# Single substitutions in a minibinder against ATP phosphoribosyltransferase

The target is ATP phosphoribosyltransferase from Synergistota, the enzyme that begins histidine biosynthesis.

Target sequence (possibly a single domain): MLTFALPKGRMLQTCLKLLEEMHMPCKKIEKRGRELVIEEEQVRYILVKPMDVPTYVHHGVADAAFVGSDVIWETGASLVEIADTKEGLCRLAIAGPKSLAERFMKHKSSLMGIKIATKYPRITKQYFSHRGIQPEIIPLKGSIELAPILGLSDGILDIVQTGETLRANGLHVLEEVAQVSLRIVANNKSIHEHWDKLIRFIEKTRILKERKHR

The site has two main parts. One runs from helical Ile72 through a loop into the strand bearing Val80, Glu81 and Ile82. The other is a helical surface that includes Asn188, Ile191, His192, Trp195 and Ile199.

Starting 94-residue binder: GIMEDFRKFKASMTDAQTNVNPKERADGKYDFMAVVEYNANDMTDADIEKKAKEVKEKLEEMVKGVEITKVQIFPYKDTHGNKIVLIVVSMYEL

Folding the sequences together gives this model.
């Protein structure tokens, strides 16, 4: 039985829509109550926090999963990327008040000791390290935009879709770090040992690719 | 036997990660699927096709009592940006 990990939260409904488009069984999971493990015909779904998805796949609990490319980068898990669904498109960006924008326009020494609140400490460290800057990272799990408003940080590194919440709070996108989309990944061991089951799923992902490139 | 032939095949595949998956048929004989993975960072499409031919020929040479029915090539990337190619060979026991 193939085990597939699904991210809880904002992307779950998108994942269910994609599964339906791929003709994957999803009747029980659409009607679930509080269950975290749902067995359909020939597939088992597990519902996990987005940041934990790569862990479940890497250790072989799940054979495959939907996961954001931001999560893949942040966790550093070694997985095979089967498909880019082109869903959940957004930006990973550095944002802050206009005063921070002015520091970005100057010599990079003006960014020395910059305080960045984020739920992406690994990405944040890598981004600034490549630019020769050692940031002070303030890890937060949510409501990241509050940090610069309340003086906890100079800026943030976070997911930005429209930027509307940022602008409403006097914050501006200062630098785009990466484009983000929902990916389908698989465990390398599962590819080798469960290919006959996984290939059926992989072939169904062609439907997603065709609908996006017409 | 067939399984010892596959063991020798896997041992000979020093430049690839290889697995062979048996599946029992209703008649008690087996179908087999060999999954052969190469790092493809430095491979052209022609290099990949050559590898697929080499894998097929090696299986034909080393494994007796089977017939190859399909050879498939699946290019992917890993999450670190490495290019991967899977050469998947389907076989049935005669």
């Amino acid at each position: 039985m193939l085990t597939f990990a699904l991210p809880k939260g904002r992307m779950l409904q998108t994942c269910l829509k994609l599964l339906e488009e791929m003709h994957m069984p999803c009747k029980k999971i659409e009607k679930r109550g509080r269950e975290l493990v749902i067995e359909e015909e020939q597939v088992r779904y597990i519902l996990v926090k987005p940041m934990d998805v790569p862990t479940y796949v890497h250790h072989g609990v799940a054979d495959a999963a939907f996961v954001g490319s931001d999560v893949i980068w942040e966790t550093g898990a070694s997985l095979v990327e089967i498909a880019d669904t082109k869903e959940g498109l957004c930006r990973l960006a550095i944002a802050g008040p206009k005063s921070l924008a002015e520091r970005f326009m100057k010599h990079k020494s003006s960014l020395m000791g910059i305080k960045i609140a984020t739920k992406y400490p690994r990405i944040t460290k890598q981004y600034f390290s490549h630019r020769g800057i050692q940031p002070e990272i303030i890890p937060l799990k949510g409501s990241i935009e509050l940090a610069p408003i309340l003086g906890l940080s100079d800026g943030i590194l976070d997911i930005v879709q429209t930027g509307e919440t940022l602008r409403a709070n006097g914050l501006h996108v200062l630098e785009e770090v990466a484009q983000v989309s929902l990916r389908i990944v698989a465990n390398n061991k599962s590819i080798h040992e469960h290919w006959d089951k996984l290939i059926r799923f992989i072939e169904k992902t062609r439907i997603l690719k065709e609908r996006k490139h017409r | 036997g067939i399984m010892e032939d596959f063991r020798k095949f896997k041992a000979s595949m020093t430049d690839a990660q290889t697995n062979v998956n048996p599946k029992e048929r209703a008649d008690g004989k087996y179908d087999f699927m060999a999954v052969v993975e190469y790092n493809a960072n430095d491979m052209t499409d022609a290099d990949i096709e050559k590898k697929a031919k080499e894998v097929k020929e090696k299986l034909e040479e080393m494994v007796k009592g089977v017939e190859i029915t399909k050879v498939q090539i699946f290019p992917y990337k890993d999450t670190h940006g490495n290019k991967i190619v899977l050469i998947v060979v389907s076989m049935y026991e005669l």

Each round compares one substitution with the working design, the best binder so far. All structures and all gains, losses and neutral effects are computed estimates, not measurements.

## Round 1: N21L

Binder Asn21, on strand 1, hydrogen-bonds to the backbone of target His192 and rests against Glu193. Carrying N21L, the binder is predicted to be severely impaired in binding. No reliable pose emerges, plausibly because leucine's side chain cannot supply the hydrogen bond. Asn21 is retained.

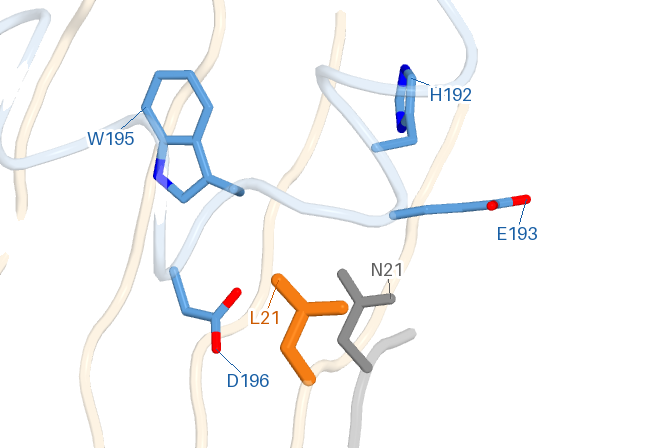
N21L beside target His192 and Glu193, with the old side chain gray, the new one orange and target residues blue. Here and below, any dashes link polar atoms that lie close in one sampled model; the description keeps to bonds found in a majority of the models.

## Round 2: V88L

Binder Val88, on strand 4, contacts target Trp195. If the binder undergoes V88L, the complex is expected to form less readily. The variant cannot be placed with confidence. Compact, β-branched valine may suit both the strand and the space beside the indole ring better than leucine, and it stays.

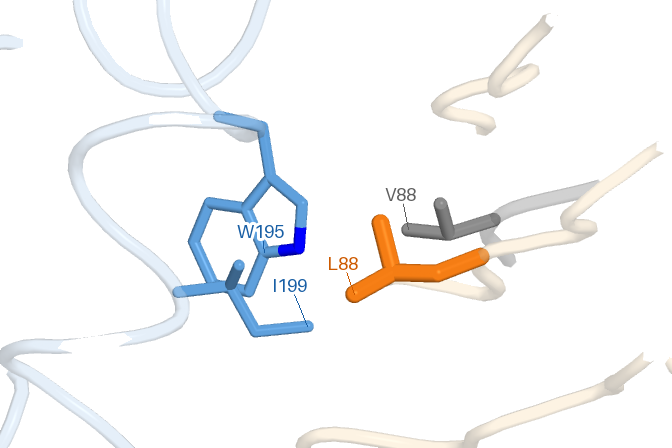
V88L beside target Trp195 and Ile199.

## Round 3: E37Q

Binder Glu37, on strand 2, hydrogen-bonds to target Asn188 and His192. The E37Q variant shows improved predicted binding. Glutamine keeps both partners, so the gain may arise because a neutral amide, able to donate as well as accept hydrogen bonds, costs less to bury than a carboxylate. E37Q enters the working design.

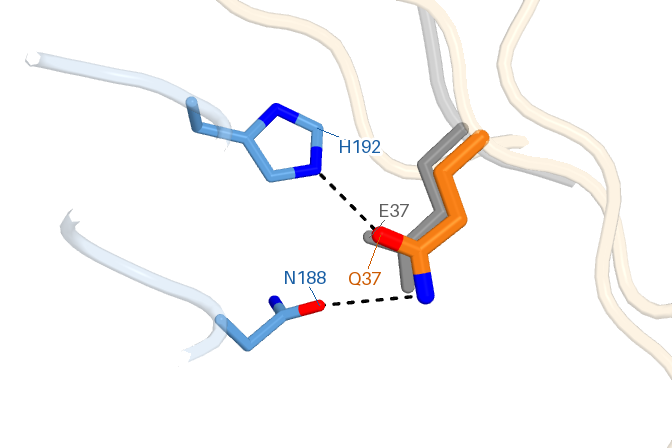
E37Q beside target Asn188 and His192.

## Round 4: L86W

Binder Leu86, on strand 4, lies against target Ile191 and Trp195. L86W is flagged for a predicted loss of affinity. Tryptophan keeps these contacts and reaches target Val80 and Ile82, but binder Ile84 loses touch with Val80. The large ring probably disturbs neighboring packing, and the substitution is dropped.

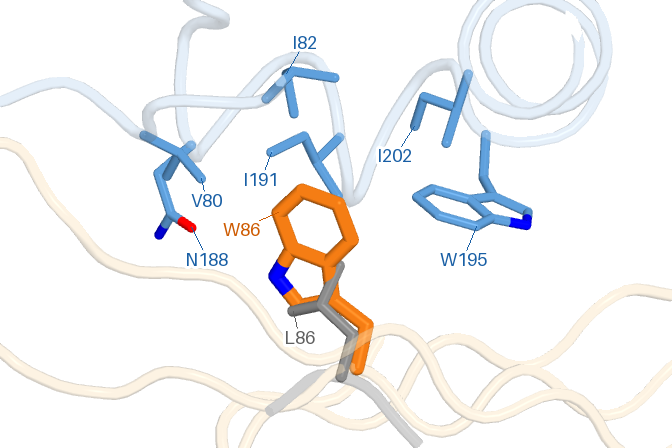
L86W among target Val80, Ile82, Ile191 and Trp195.

## Round 5: Y92R

Binder Tyr92, on strand 4, makes no persistent target contact. Predicted affinity for the Y92R variant stays about the same. Arginine also finds no lasting partner, consistent with a position outside the interface. Tyr92 is kept.

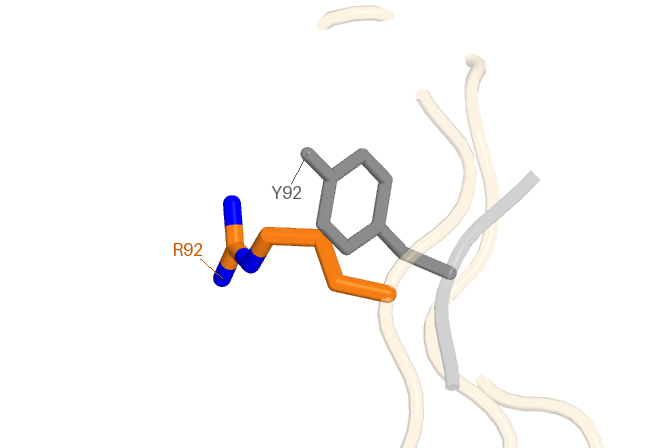
Y92R, with no target residue near enough to draw.

## Round 6: L86Q

L86Q places an amide where binder Leu86 meets target Ile191 and Trp195. This variant is modelled to bind far worse. It has no dependable pose, likely because a polar group sheds water here without gaining compensating hydrogen bonds. Leu86 remains.

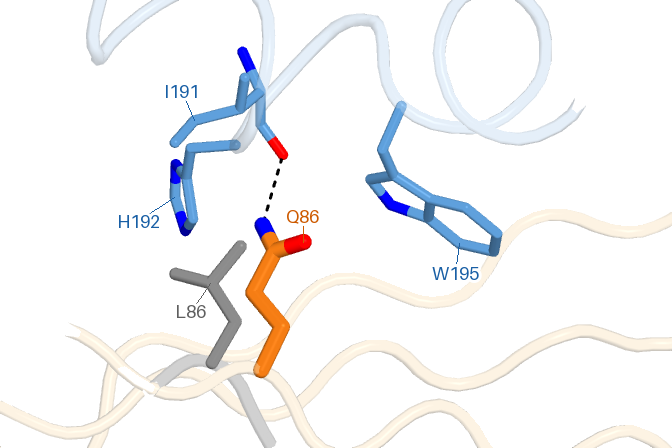
L86Q beside target Ile191, His192 and Trp195.

## Round 7: E61K

Binder Glu61, on helix 2, has no regular partner on the target. Carrying E61K, the binder is essentially unchanged in predicted binding. Lysine likewise makes no sustained contact, suggesting that charge here matters little. The substitution is not adopted.

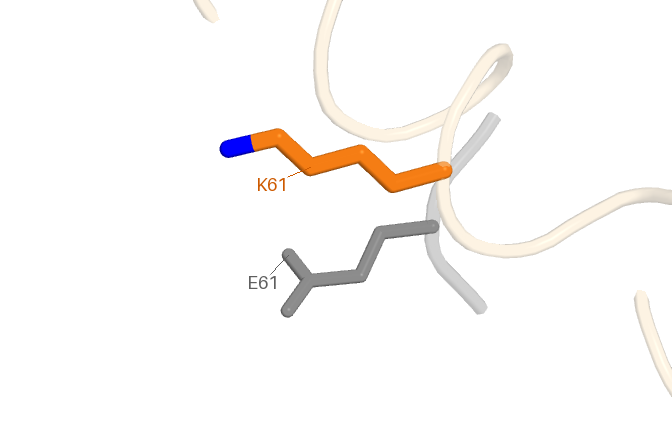
E61K, with no target residue within drawing range.

## Round 8: M33N

Binder Met33, on strand 2, touches target Trp195. With M33N, the complex is expected to form about as readily. The shorter, polar asparagine still meets Trp195, so this contact appears not to require a long hydrophobic chain. The working design keeps Met33.

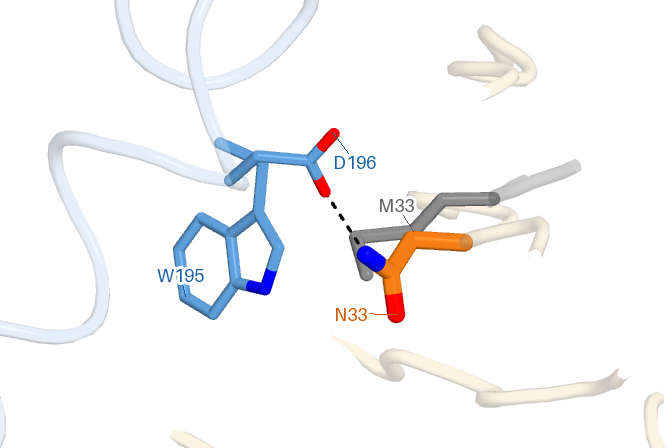
M33N beside target Trp195 and Asp196.

## Round 9: L86A

L86A trims binder Leu86, the partner of target Ile191 and Trp195, to a methyl side chain. The variant shows greatly reduced predicted binding. No convincing complex is obtained, and alanine presumably leaves the hydrophobic patch unfilled. Together with rounds 4 and 6, this suggests a need for a medium-sized nonpolar residue. Leu86 is retained.

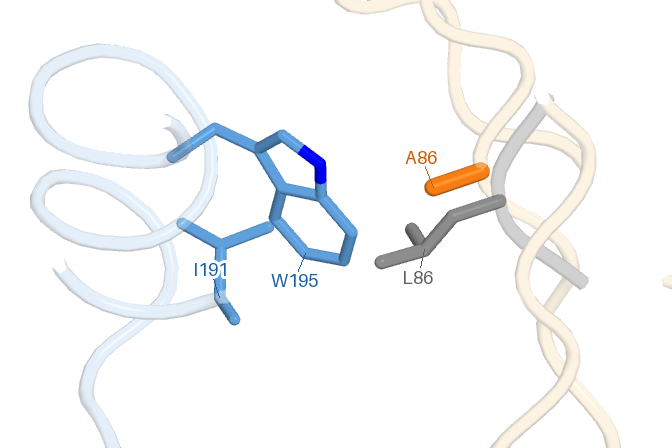
L86A beside target Ile191 and Trp195.

## Round 10: E49L

Binder Glu49, on helix 2, forms no lasting target contact. E49L is flagged for a large predicted loss of affinity. The binder's placement becomes uncertain, which the interface contacts do not explain, although an effect on its own fold is possible. Glu49 stays.

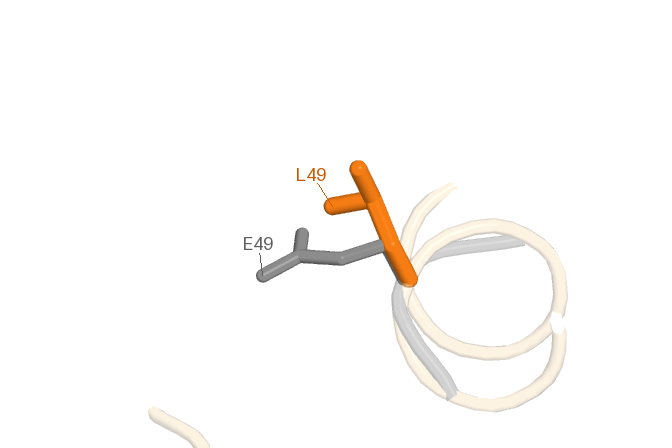
E49L overlaid on the earlier design's pose, with no target residue near enough to draw.

## Round 11: T79A

Binder Thr79, in a loop, nestles against target Ile72 and Leu79. It hydrogen-bonds to the backbone of target Ala77 and Leu79, and its own main chain also pairs with Leu79. Predicted affinity for the T79A variant falls sharply. No reliable pose remains, probably because alanine lacks both the hydroxyl and the branched shape that anchor the loop. Thr79 is kept.

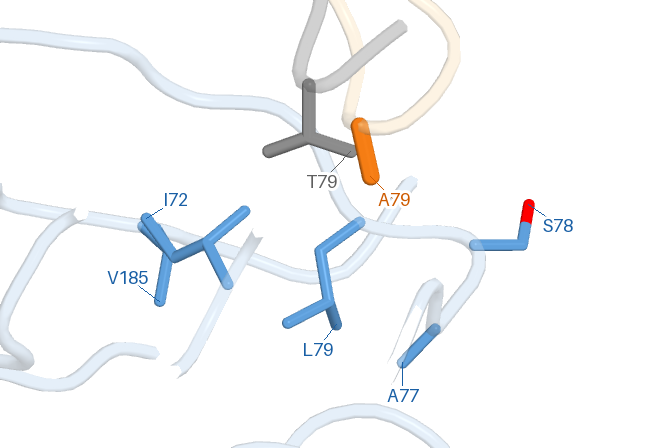
T79A among target Ile72, Ala77, Ser78 and Leu79.

## Round 12: Y76L

Binder Tyr76, on strand 3, lies over target Val80 and Ile82. The Y76L variant is modelled to bind far better. Leucine keeps both contacts and adds target Trp195. Elsewhere, binder Lys77 gains packing against target Glu81, while binder Val35 loses contact with Trp195. A smaller aliphatic side chain seems to fit better between the target's strand and helical surface. Y76L joins E37Q in the working design.

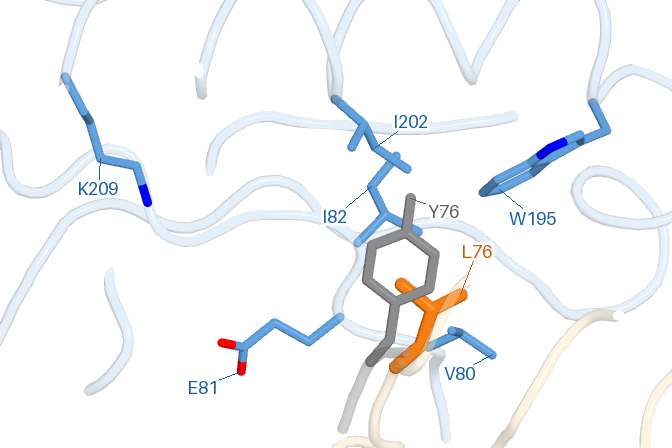
Y76L among target Val80, Glu81, Ile82 and Trp195.

## Round 13: F74Y

Binder Phe74, on strand 3, contacts target Trp195 and Ile199. Carrying F74Y, the binder is predicted to bind about as well as the working design. Tyrosine preserves both contacts, suggesting that the ring does the packing and the hydroxyl adds little. Phe74 remains.

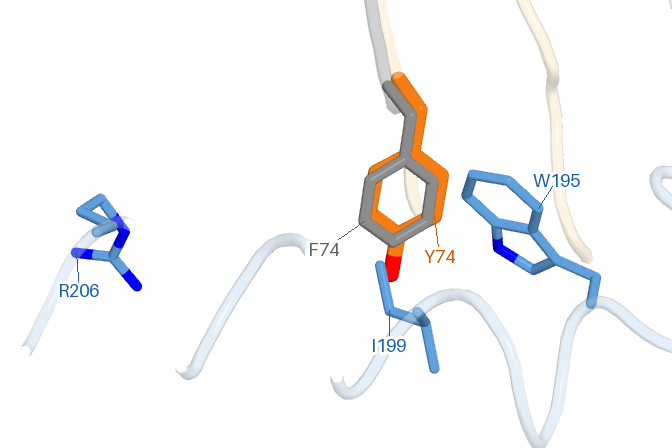
F74Y beside target Trp195, Ile199 and Arg206.

## Round 14: K77A

Binder Lys77, on strand 3, leans against target Glu81, shares a main-chain hydrogen bond with it, and lies near the similarly charged target Arg183. If the binder undergoes K77A, the complex is expected to form about as readily. Only the main-chain bond persists. The lost packing and relieved repulsion may offset each other, or both may be minor. Lys77 is retained.

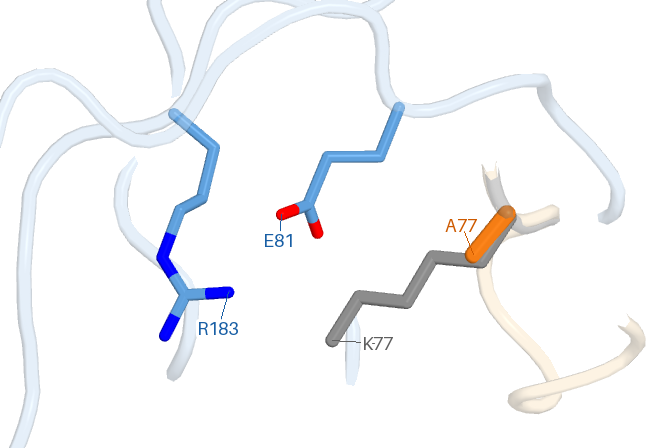
K77A beside target Glu81 and Arg183.

## Round 15: N19Y

Binder Asn19, on strand 1, touches target His192 and hydrogen-bonds to its backbone. The N19Y variant shows reduced predicted binding. Tyrosine contacts target His192 and Glu193 but lacks the hydrogen bond, and binder Lys77 loses its packing against target Glu81. The added surface apparently cannot replace the polar interaction. Asn19 stays.

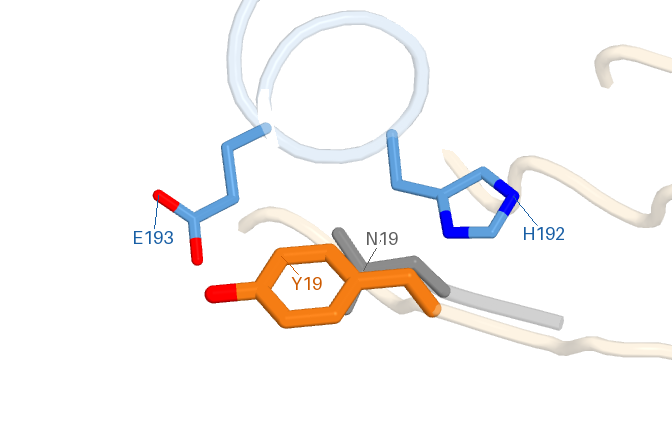
N19Y beside target His192 and Glu193.

## Round 16: L76F

Binder Leu76 bridges target Val80, Ile82 and Trp195. L76F is flagged for a predicted drop in affinity. Phenylalanine keeps these partners and adds target Ile202, and binder Val35 regains Trp195. However, binder Lys77 no longer rests against target Glu81 or lies near Arg183. Like tyrosine, phenylalanine may be too bulky or rigid for strand 3 to seat well. Leu76 is kept.

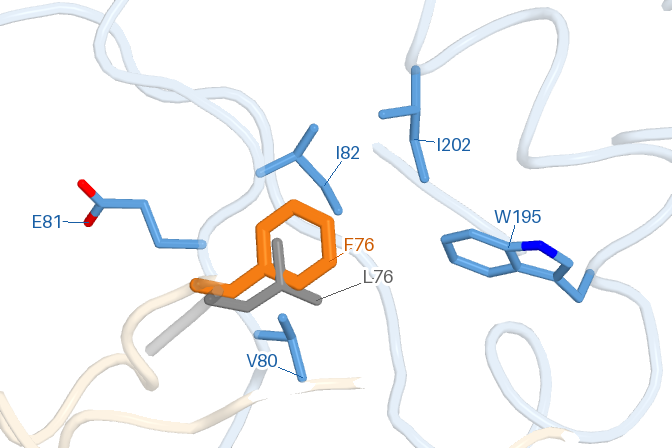
L76F among target Val80, Ile82, Trp195 and Ile202.

## Final design and interface preferences

The best design carries E37Q+Y76L. It is predicted to bind far better than the starting binder, and its interface is modelled with confidence.

Final sequence: GIMEDFRKFKASMTDAQTNVNPKERADGKYDFMAVVQYNANDMTDADIEKKAKEVKEKLEEMVKGVEITKVQIFPLKDTHGNKIVLIVVSMYEL

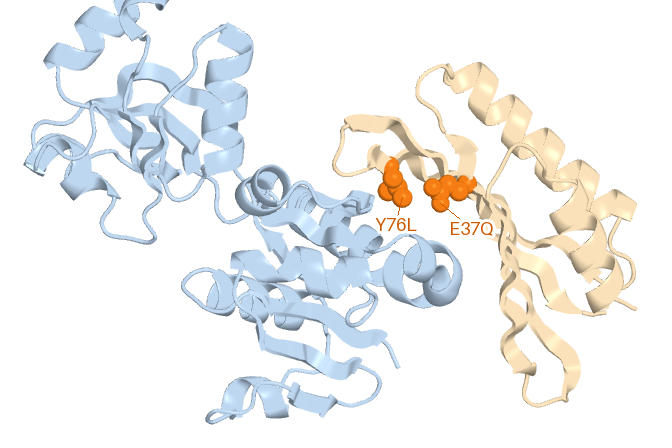
The final complex, with the target pale blue, the binder pale orange and the E37Q+Y76L side chains as orange spheres.

The predictions favor a closely fitted hydrophobic center against target Val80, Ile82, Ile191 and Trp195, with leucine at binder positions 76 and 86 and valine at 88. Binder position 74 accepts phenylalanine or tyrosine, while 33 and 77 tolerate smaller residues.

Around this center, they favor compact hydrogen-bonding side chains. Binder Asn19 and Asn21 engage the backbone of target His192, neutral binder Gln37 meets target Asn188 and His192, and binder Thr79 holds the target loop at Ala77 and Leu79.

They disfavor removing these polar groups, placing a tiny or polar residue at binder position 86, and, for unclear reasons, exchanging binder Glu49 for leucine. Extra bulk at binder positions 76, 86 and 88 is also predicted to weaken binding, even where the larger side chain touches more of the target.